Side-chain swaps in a nanobody against 5-formyltetrahydrofolate cyclo-ligase

The target was 5-formyltetrahydrofolate cyclo-ligase from Desulfovibrio, an enzyme of folate metabolism. The site drew on helices, strands and loops, and mixed aromatic and aliphatic side chains with charged ones.

Target sequence: MYPTLFCKESTMSITPLPEQKKALRSRLLRARRAVPPDQRQELAARAHGHLLVSRVWREARAVALYVSLPDELDTAPLLDAAWHAGKTLYLPRVRQQYGLMDFVAVHNRDELRSGPFNLLEPLDSLPGFGPEQAGGDFCPDLFVVPGVGFDRQGRRLGFGGGYYDRFLSGVRQAAADTPPSLVGLCYACQLLDALPAEAWDERMTHICTDEEWLCL

Starting nanobody, 123 residues: QVQLQESGGGLVQAGSSLRLACAATGSTFSTYAMGWYRQAPGKQRGMVAIIRSSGSTNYADSVKGRFTISRDNAKNTVYLQMNSLKPEDTATYYCHAIPDDLDVPYFLRPRYWGQGTQVTVSS

A model of the two together, with the target as the first chain:
């Protein structure tokens, strides 16, 4: 009788990268879902405490955030904090073409409405900015970036569509002289020592969790 | 790819009913959240109703109690039953589809739209 189930974890390194990523996403999403609902508010508050006191946040004049899912680390207080501090806030919006997104400047809650899942989304009429417009009228100093997981080298495991990787690569190319800070935001259980990664993935400059703030 | 075709719009009197239908093509209809949006002249396009792949529904406050969304997965069709119509319901109604994946932020999912069907409610 071989301890094959324990050995299978050691053989995952020979599995093709897409299958490794799929297995990791499933595991990390289960861990995220397992965060007890009655603890989520406090864990989010700890992560917000790290981010809001950081130099990266305090010095940002324009910030790109996102609207979190109910089982993600909550971002709603960060939207309020950005507006209260007088920052320009951008929120993402998917384009019709698969894998493409833009960001929308949202100046206050009146420019948001409830979307298809009772989550807030920008009004349709608001203009969007593509990554090629970075460095001009679209100049976020800071992106707070979602992910299924992150590692201690700043690698990010996304949701599989490549949306942020393509957008952030375009921002880097368009605004190479003044790149924004990239903060991966997640629960501590979504932070691993190492993720499989491709050489072209955009690296986070910081990781923010309920337990720590990593400067990379 | 998903393609959507609406039908059932028209001109009706206030207090009347209409039933909109949206036929979808694509092998993934049963895994999509389906919905209806509307846009009146000079207004923002806004959500009216959504029905999840599970059958769970959600409605805009302005239509709760008057409109009912339903789906028939065998026919790849979503319906909007609109009762007690008011002049403020006058709009172009758009069918909408989005993958129903609870783990992925909705702004990272592709959205598909129909061409729209006009509903005009006269007073």

All structures were predicted, and every outcome was computed from their interfaces rather than measured. Numbering ran sequentially along each chain, without an antibody scheme. Each trial altered the template, meaning the best binder so far.

1. P110L and R111F changed CDR3, where Pro110 rested on target Tyr98, and Arg111 touched target Val94 and formed a salt bridge with Glu121. Predicted binding was greatly reduced. No reliable pose emerged; losing the charge pair or the proline's rigidity could have been responsible.

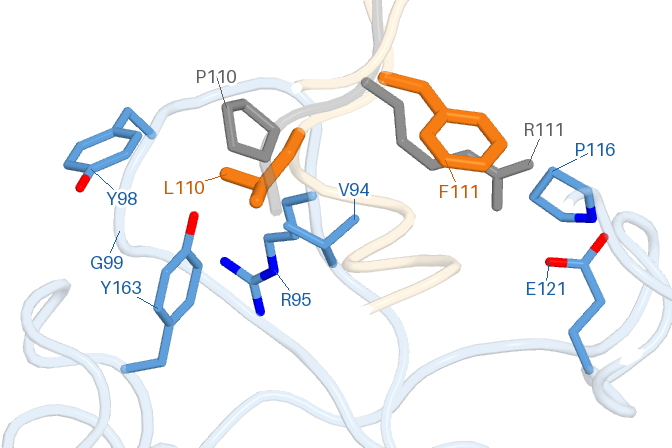
P110L and R111F laid onto the template's pose near target Val94, Tyr98 and Glu121, with old side chains gray, new ones orange and target residues blue. Throughout, dashed lines are the polar contacts of just the one model drawn; the discussion ignores those that don't recur across predictions.

2. T31K and S54G replaced residues without lasting contacts, while D103W replaced a CDR3 aspartate that touched target Leu29 and Arg32 and paired with Arg33. The set was predicted to be damaging. The tryptophan lay against target Arg25, Leu29, Val148 and Phe159, but this packing may not have repaid the lost salt bridge.

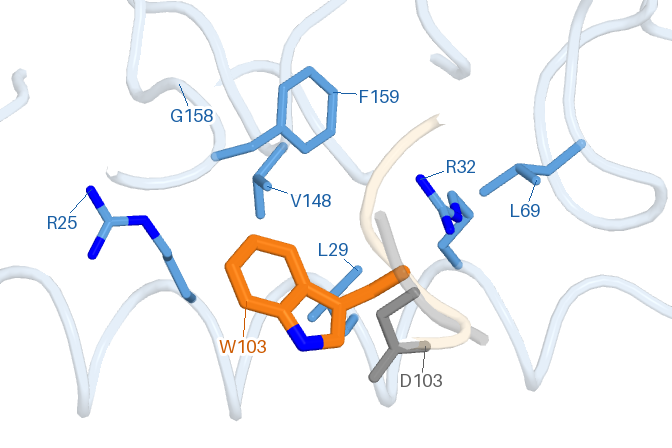
D103W among target Arg25, Leu29, Val148 and Phe159.

3. L108W, R109L and Y112S came together. Binder Leu108 sat among target Met101, Phe159, Tyr163 and Tyr164, binder Arg109 only grazed the surface, and binder Tyr112 had no regular partner. The swaps were expected to reduce affinity sharply. The binder could not be placed with confidence, perhaps because tryptophan overfilled the leucine's pocket.

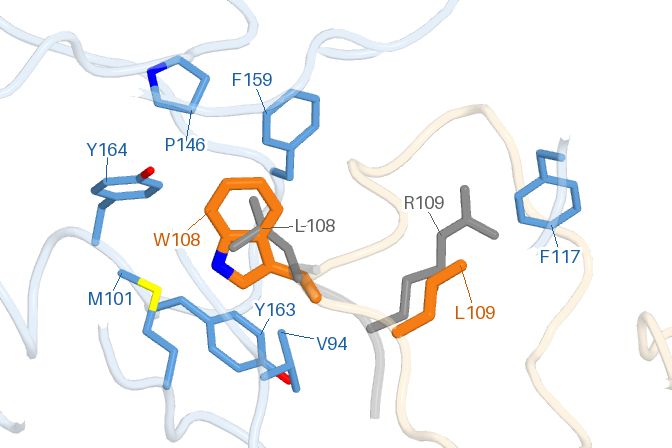
L108W and R109L with target Met101, Phe117, Tyr163 and Tyr164.

4. L108V shortened the leucine in that pocket, and R111Y replaced the arginine paired with target Glu121. Predicted binding fell steeply. The valine kept the aromatic neighbours but missed target Met101, and the tyrosine touched target Val94 without a salt bridge. Either loss could have mattered.

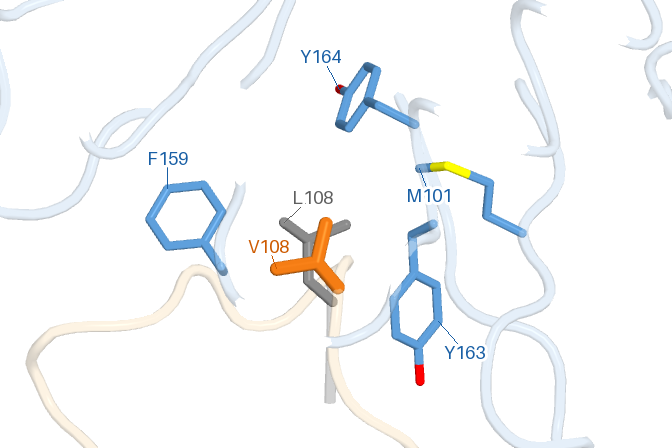
L108V beside target Met101, Phe159, Tyr163 and Tyr164.

5. D100T, F107M and R109P altered CDR3, whose Phe107 packed against target Tyr66, Pro92 and Tyr164; the other two residues made only glancing contacts. The combination was predicted to be severely damaging. It gave no dependable pose. Proline may have distorted the loop, though its effect was not isolated.

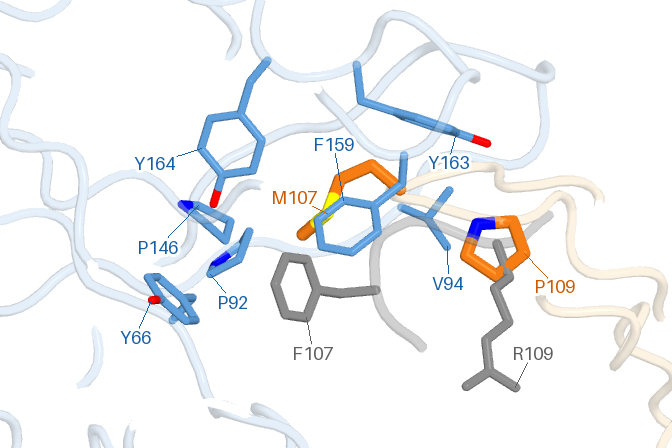
F107M and R109P laid onto the template's pose near target Tyr66, Pro92 and Tyr164.

6. I98D alone replaced a CDR3 isoleucine lying against target Phe117. Predicted binding was much reduced. The aspartate still reached that ring, but binder Ala33 no longer did. A carboxylate beside an aromatic face probably gave up water without gaining a polar partner.

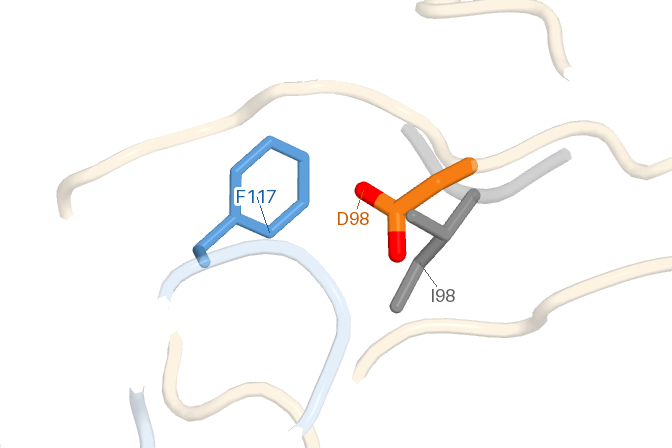
I98D next to target Phe117.

7. R111K exchanged one positive side chain for another at the position touching target Val94 and Glu121. This swap was expected to reduce affinity substantially. Lysine scarcely reached either residue, and binder Tyr106 traded its hydrogen bonds to the target backbone for one to the Glu121 side chain. Charge alone seemed insufficient without arginine's reach and broad guanidinium group.

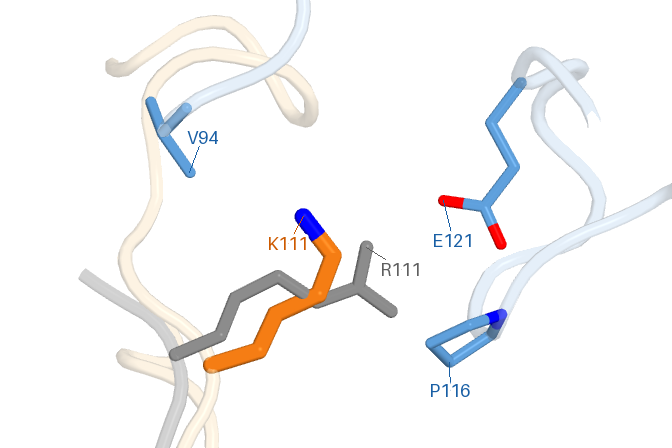
R111K with target Val94, Pro116 and Glu121.

8. R109L, by itself, replaced the arginine that brushed target Leu69, Val94, Phe117 and Tyr163. Predicted binding was improved, and the variant became the template. The leucine only skimmed target Val94 and Phe117, while binder Tyr106 gained packing on target Val67 and lost a hydrogen bond to the Glu121 backbone. Removing a charge from largely nonpolar surroundings was a plausible benefit, which suggested that the other swaps had caused the drop in trial 3.

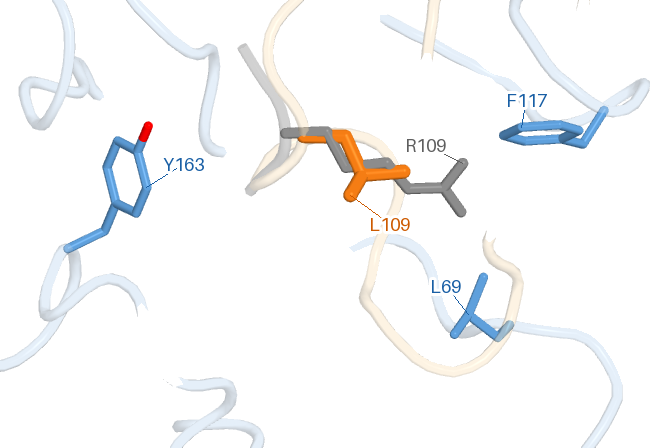
R109L near target Leu69, Phe117 and Tyr163.

9. H96W, Y106A and L108D were combined in CDR3. His96 lightly touched target Pro116, binder Tyr106 spanned target Val67, Pro116, Phe117, Leu119 and Glu121, and binder Leu108 filled its pocket. A large loss of affinity was predicted. No trustworthy pose remained, possibly because a broad aromatic contact vanished while a charge entered a hydrophobic pocket.

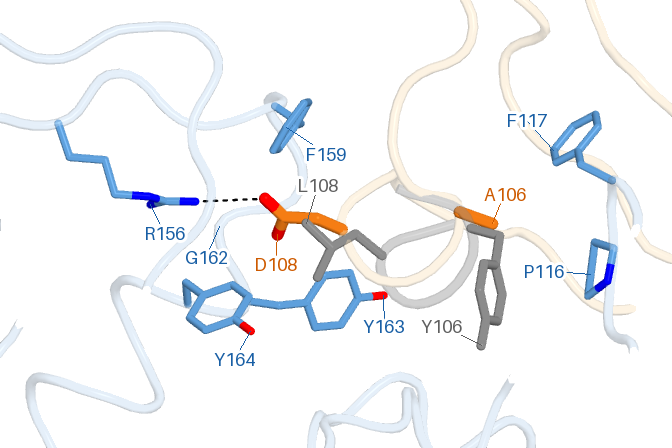
Y106A and L108D with target Pro116, Phe117, Phe159 and Tyr163.

10. N58Y, D103N and F107A spanned CDR2 and CDR3. The asparagine had hydrogen-bonded to target Asn118, the aspartate had paired with target Arg33, and the phenylalanine had touched target Tyr66, Pro92 and Tyr164. The set was predicted to be advantageous and was carried forward. Binder Tyr58 added packing on target Asn118, and binder Asn103 held target Arg33 by a hydrogen bond. Binder Ala107 stayed on target Pro92 and made a backbone-to-backbone hydrogen bond with Val94. The smaller side chain may have let the chains approach, although that bond had also appeared with phenylalanine in trial 2, and no single swap could be credited.

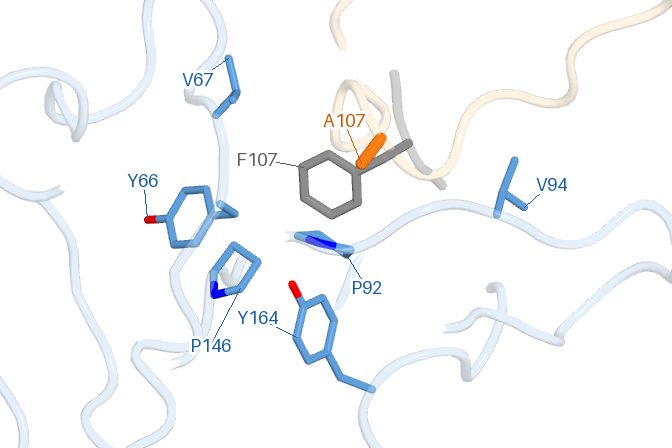
F107A beside target Tyr66, Pro92, Val94 and Tyr164.

11. T31K changed a CDR1 residue with no stable contact, and I98A trimmed the isoleucine on target Pro116 and Phe117. The pair was expected to enhance affinity, and both entered the template. The lysine found no steady partner, and the alanine kept only target Pro116. Binder Ala33 and His96 now packed on target Phe117 and Pro116 respectively, and framework Tyr37 hydrogen-bonded to the backbone of target Ser114. A small nonpolar residue may have let this target loop settle closer, without the charge introduced in trial 6.

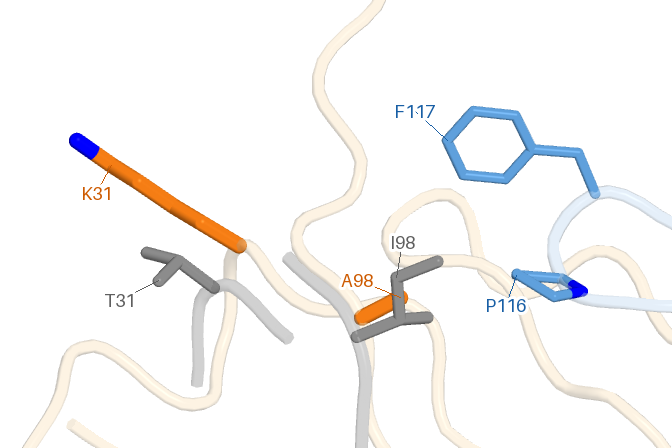
I98A and T31K, shown with target Pro116 and Phe117.

12. V104P replaced a CDR3 valine in slight contact with target Leu69 and Phe159. It was predicted to be highly damaging. The complex had no reliable pose. Such faint contacts did not explain the result, but proline may have restricted the backbone unfavorably next to binder Pro105.

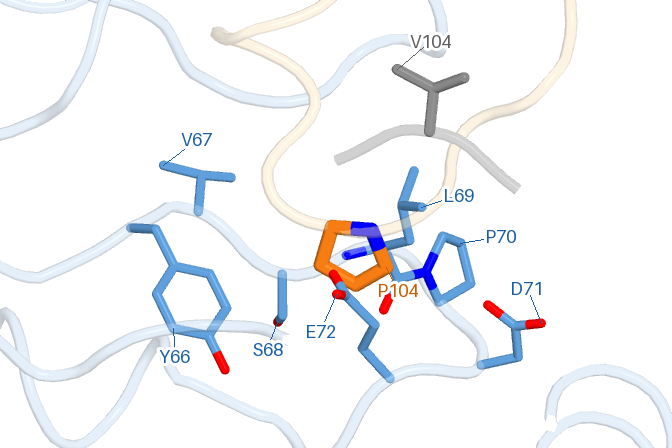
V104P laid onto the template's pose near target Val67, Leu69 and Asp71.

13. Y58L, N103T and R111N replaced the binder's partners for target Asn118, for Leu29 and Arg33, and for Pro116 and Glu121, respectively. Predicted binding dropped markedly. The binder's placement was uncertain. Loss of the salt bridge would fit the earlier swaps at binder position 111, but the other two changes could have contributed.

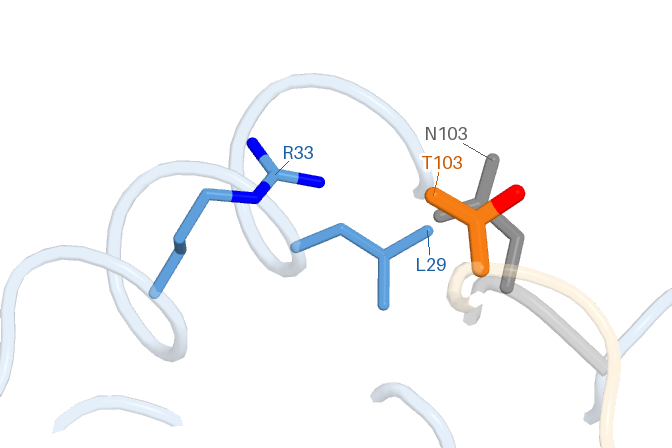
N103T with target Leu29 and Arg33.

14. R52H changed a CDR2 arginine lying on target Phe117, and Y106W enlarged the tyrosine set among target Val67, Leu69, Pro116, Phe117 and Leu119. Together they were expected to reduce affinity greatly. No convincing pose was found. Tryptophan may have been too bulky, or unable to keep the tyrosine's hydrogen bond to the backbone of target Leu119.

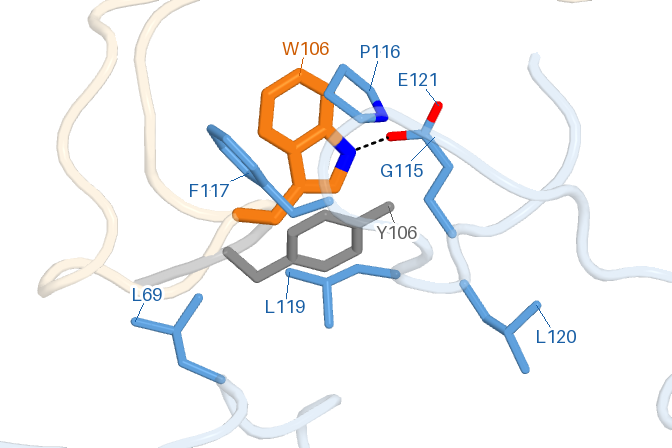
Y106W among target Leu69, Pro116, Phe117 and Leu119.

15. R52Y and D101N replaced two neighbours of target Phe117, the arginine packed against it and the aspartate at its edge. Predicted binding was strongly reduced. The tyrosine still met the ring, while the asparagine had no lasting contact. Despite some new CDR3 packing, binder Ala33 and Tyr37 lost packing contacts, and framework Arg45 lost its salt bridge to target Asp124. The whole binder may have shifted.

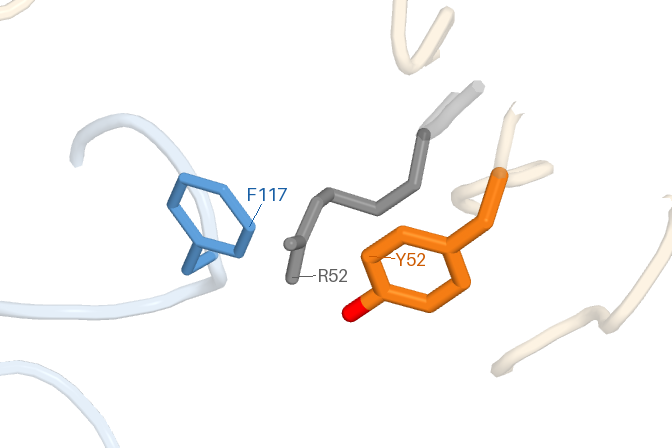
R52Y against target Phe117.

16. I50T, Y106W and L108F altered the CDR2 isoleucine on target Pro116, the tyrosine bonded to target Leu119, and the leucine among target Met101, Tyr163 and Tyr164. The predicted damage to binding was severe. With no credible pose to inspect, crowding by the two larger CDR3 residues was only a possible cause.

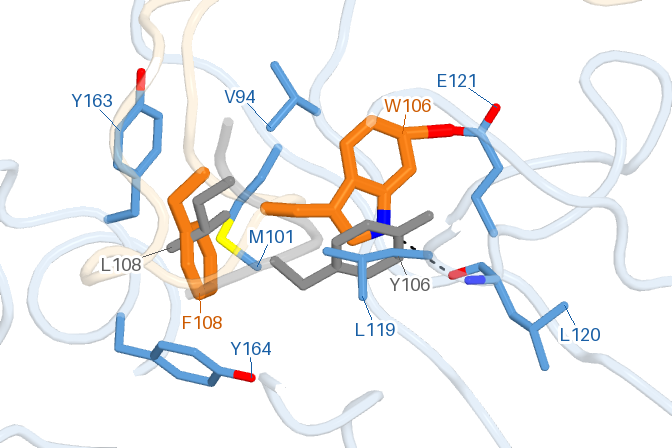
Y106W and L108F with target Met101, Leu119, Tyr163 and Tyr164.

17. Y106M, A107I and L108E replaced the same tyrosine and leucine, along with the alanine between them that touched target Pro92 and Val94. Expected affinity fell far below the template's. The binder found no well-defined position. The missing ring, the added branching and a carboxylate in a hydrophobic pocket were all plausible causes.

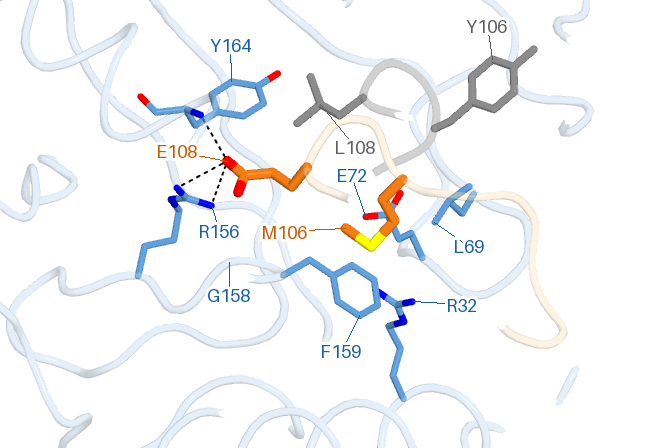
Y106M and L108E near target Leu69, Arg156, Phe159 and Tyr164.

The best design came from trial 11 and carried T31K, N58Y, I98A, D103N, F107A and R109L. Its predicted binding was greatly improved over the start, and its interface was modelled with confidence.

Final sequence: QVQLQESGGGLVQAGSSLRLACAATGSTFSKYAMGWYRQAPGKQRGMVAIIRSSGSTYYADSVKGRFTISRDNAKNTVYLQMNSLKPEDTATYYCHAAPDDLNVPYALLPRYWGQGTQVTVSS

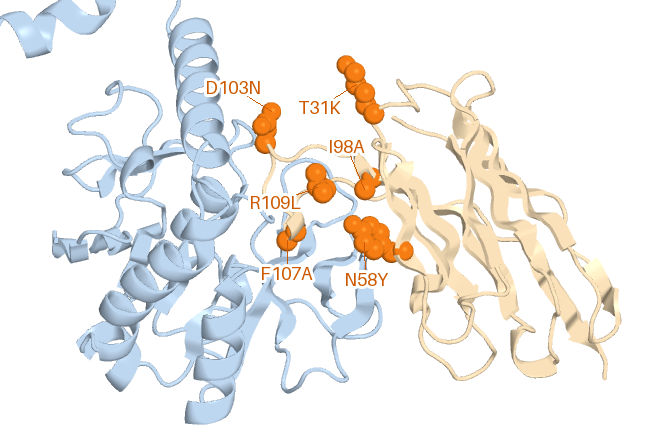
The final complex, with the target pale blue, the binder pale orange and the side chains that differ from the start as orange spheres.

The predictions favored a CDR3 anchored by Tyr106, Leu108 and Arg111. The tyrosine supplied a ring and a hydrogen bond along target Pro116 to Leu119, the leucine fitted among target Met101, Tyr163 and Tyr164, and the arginine paired with target Glu121. Every variant that changed one of these fared far worse, though only the arginine was tested alone.

Around target Pro116 and Phe117, the models favored modest nonpolar side chains, namely binder Leu109, Ala98 and Ile50, with binder Arg52 retained. As a group, they also preferred binder Tyr58 on target Asn118, a neutral binder Asn103 bonded to target Arg33, and a small binder Ala107 beside the target's Val94 backbone. Framework Tyr37, Gln44, Arg45 and Met47 extended the interface but were never varied. The changes to avoid, on these predictions, were an acid at binder position 98, proline at 104 and even lysine at 111, and, less certainly, replacing the tyrosine at 106 or altering size or charge at 108.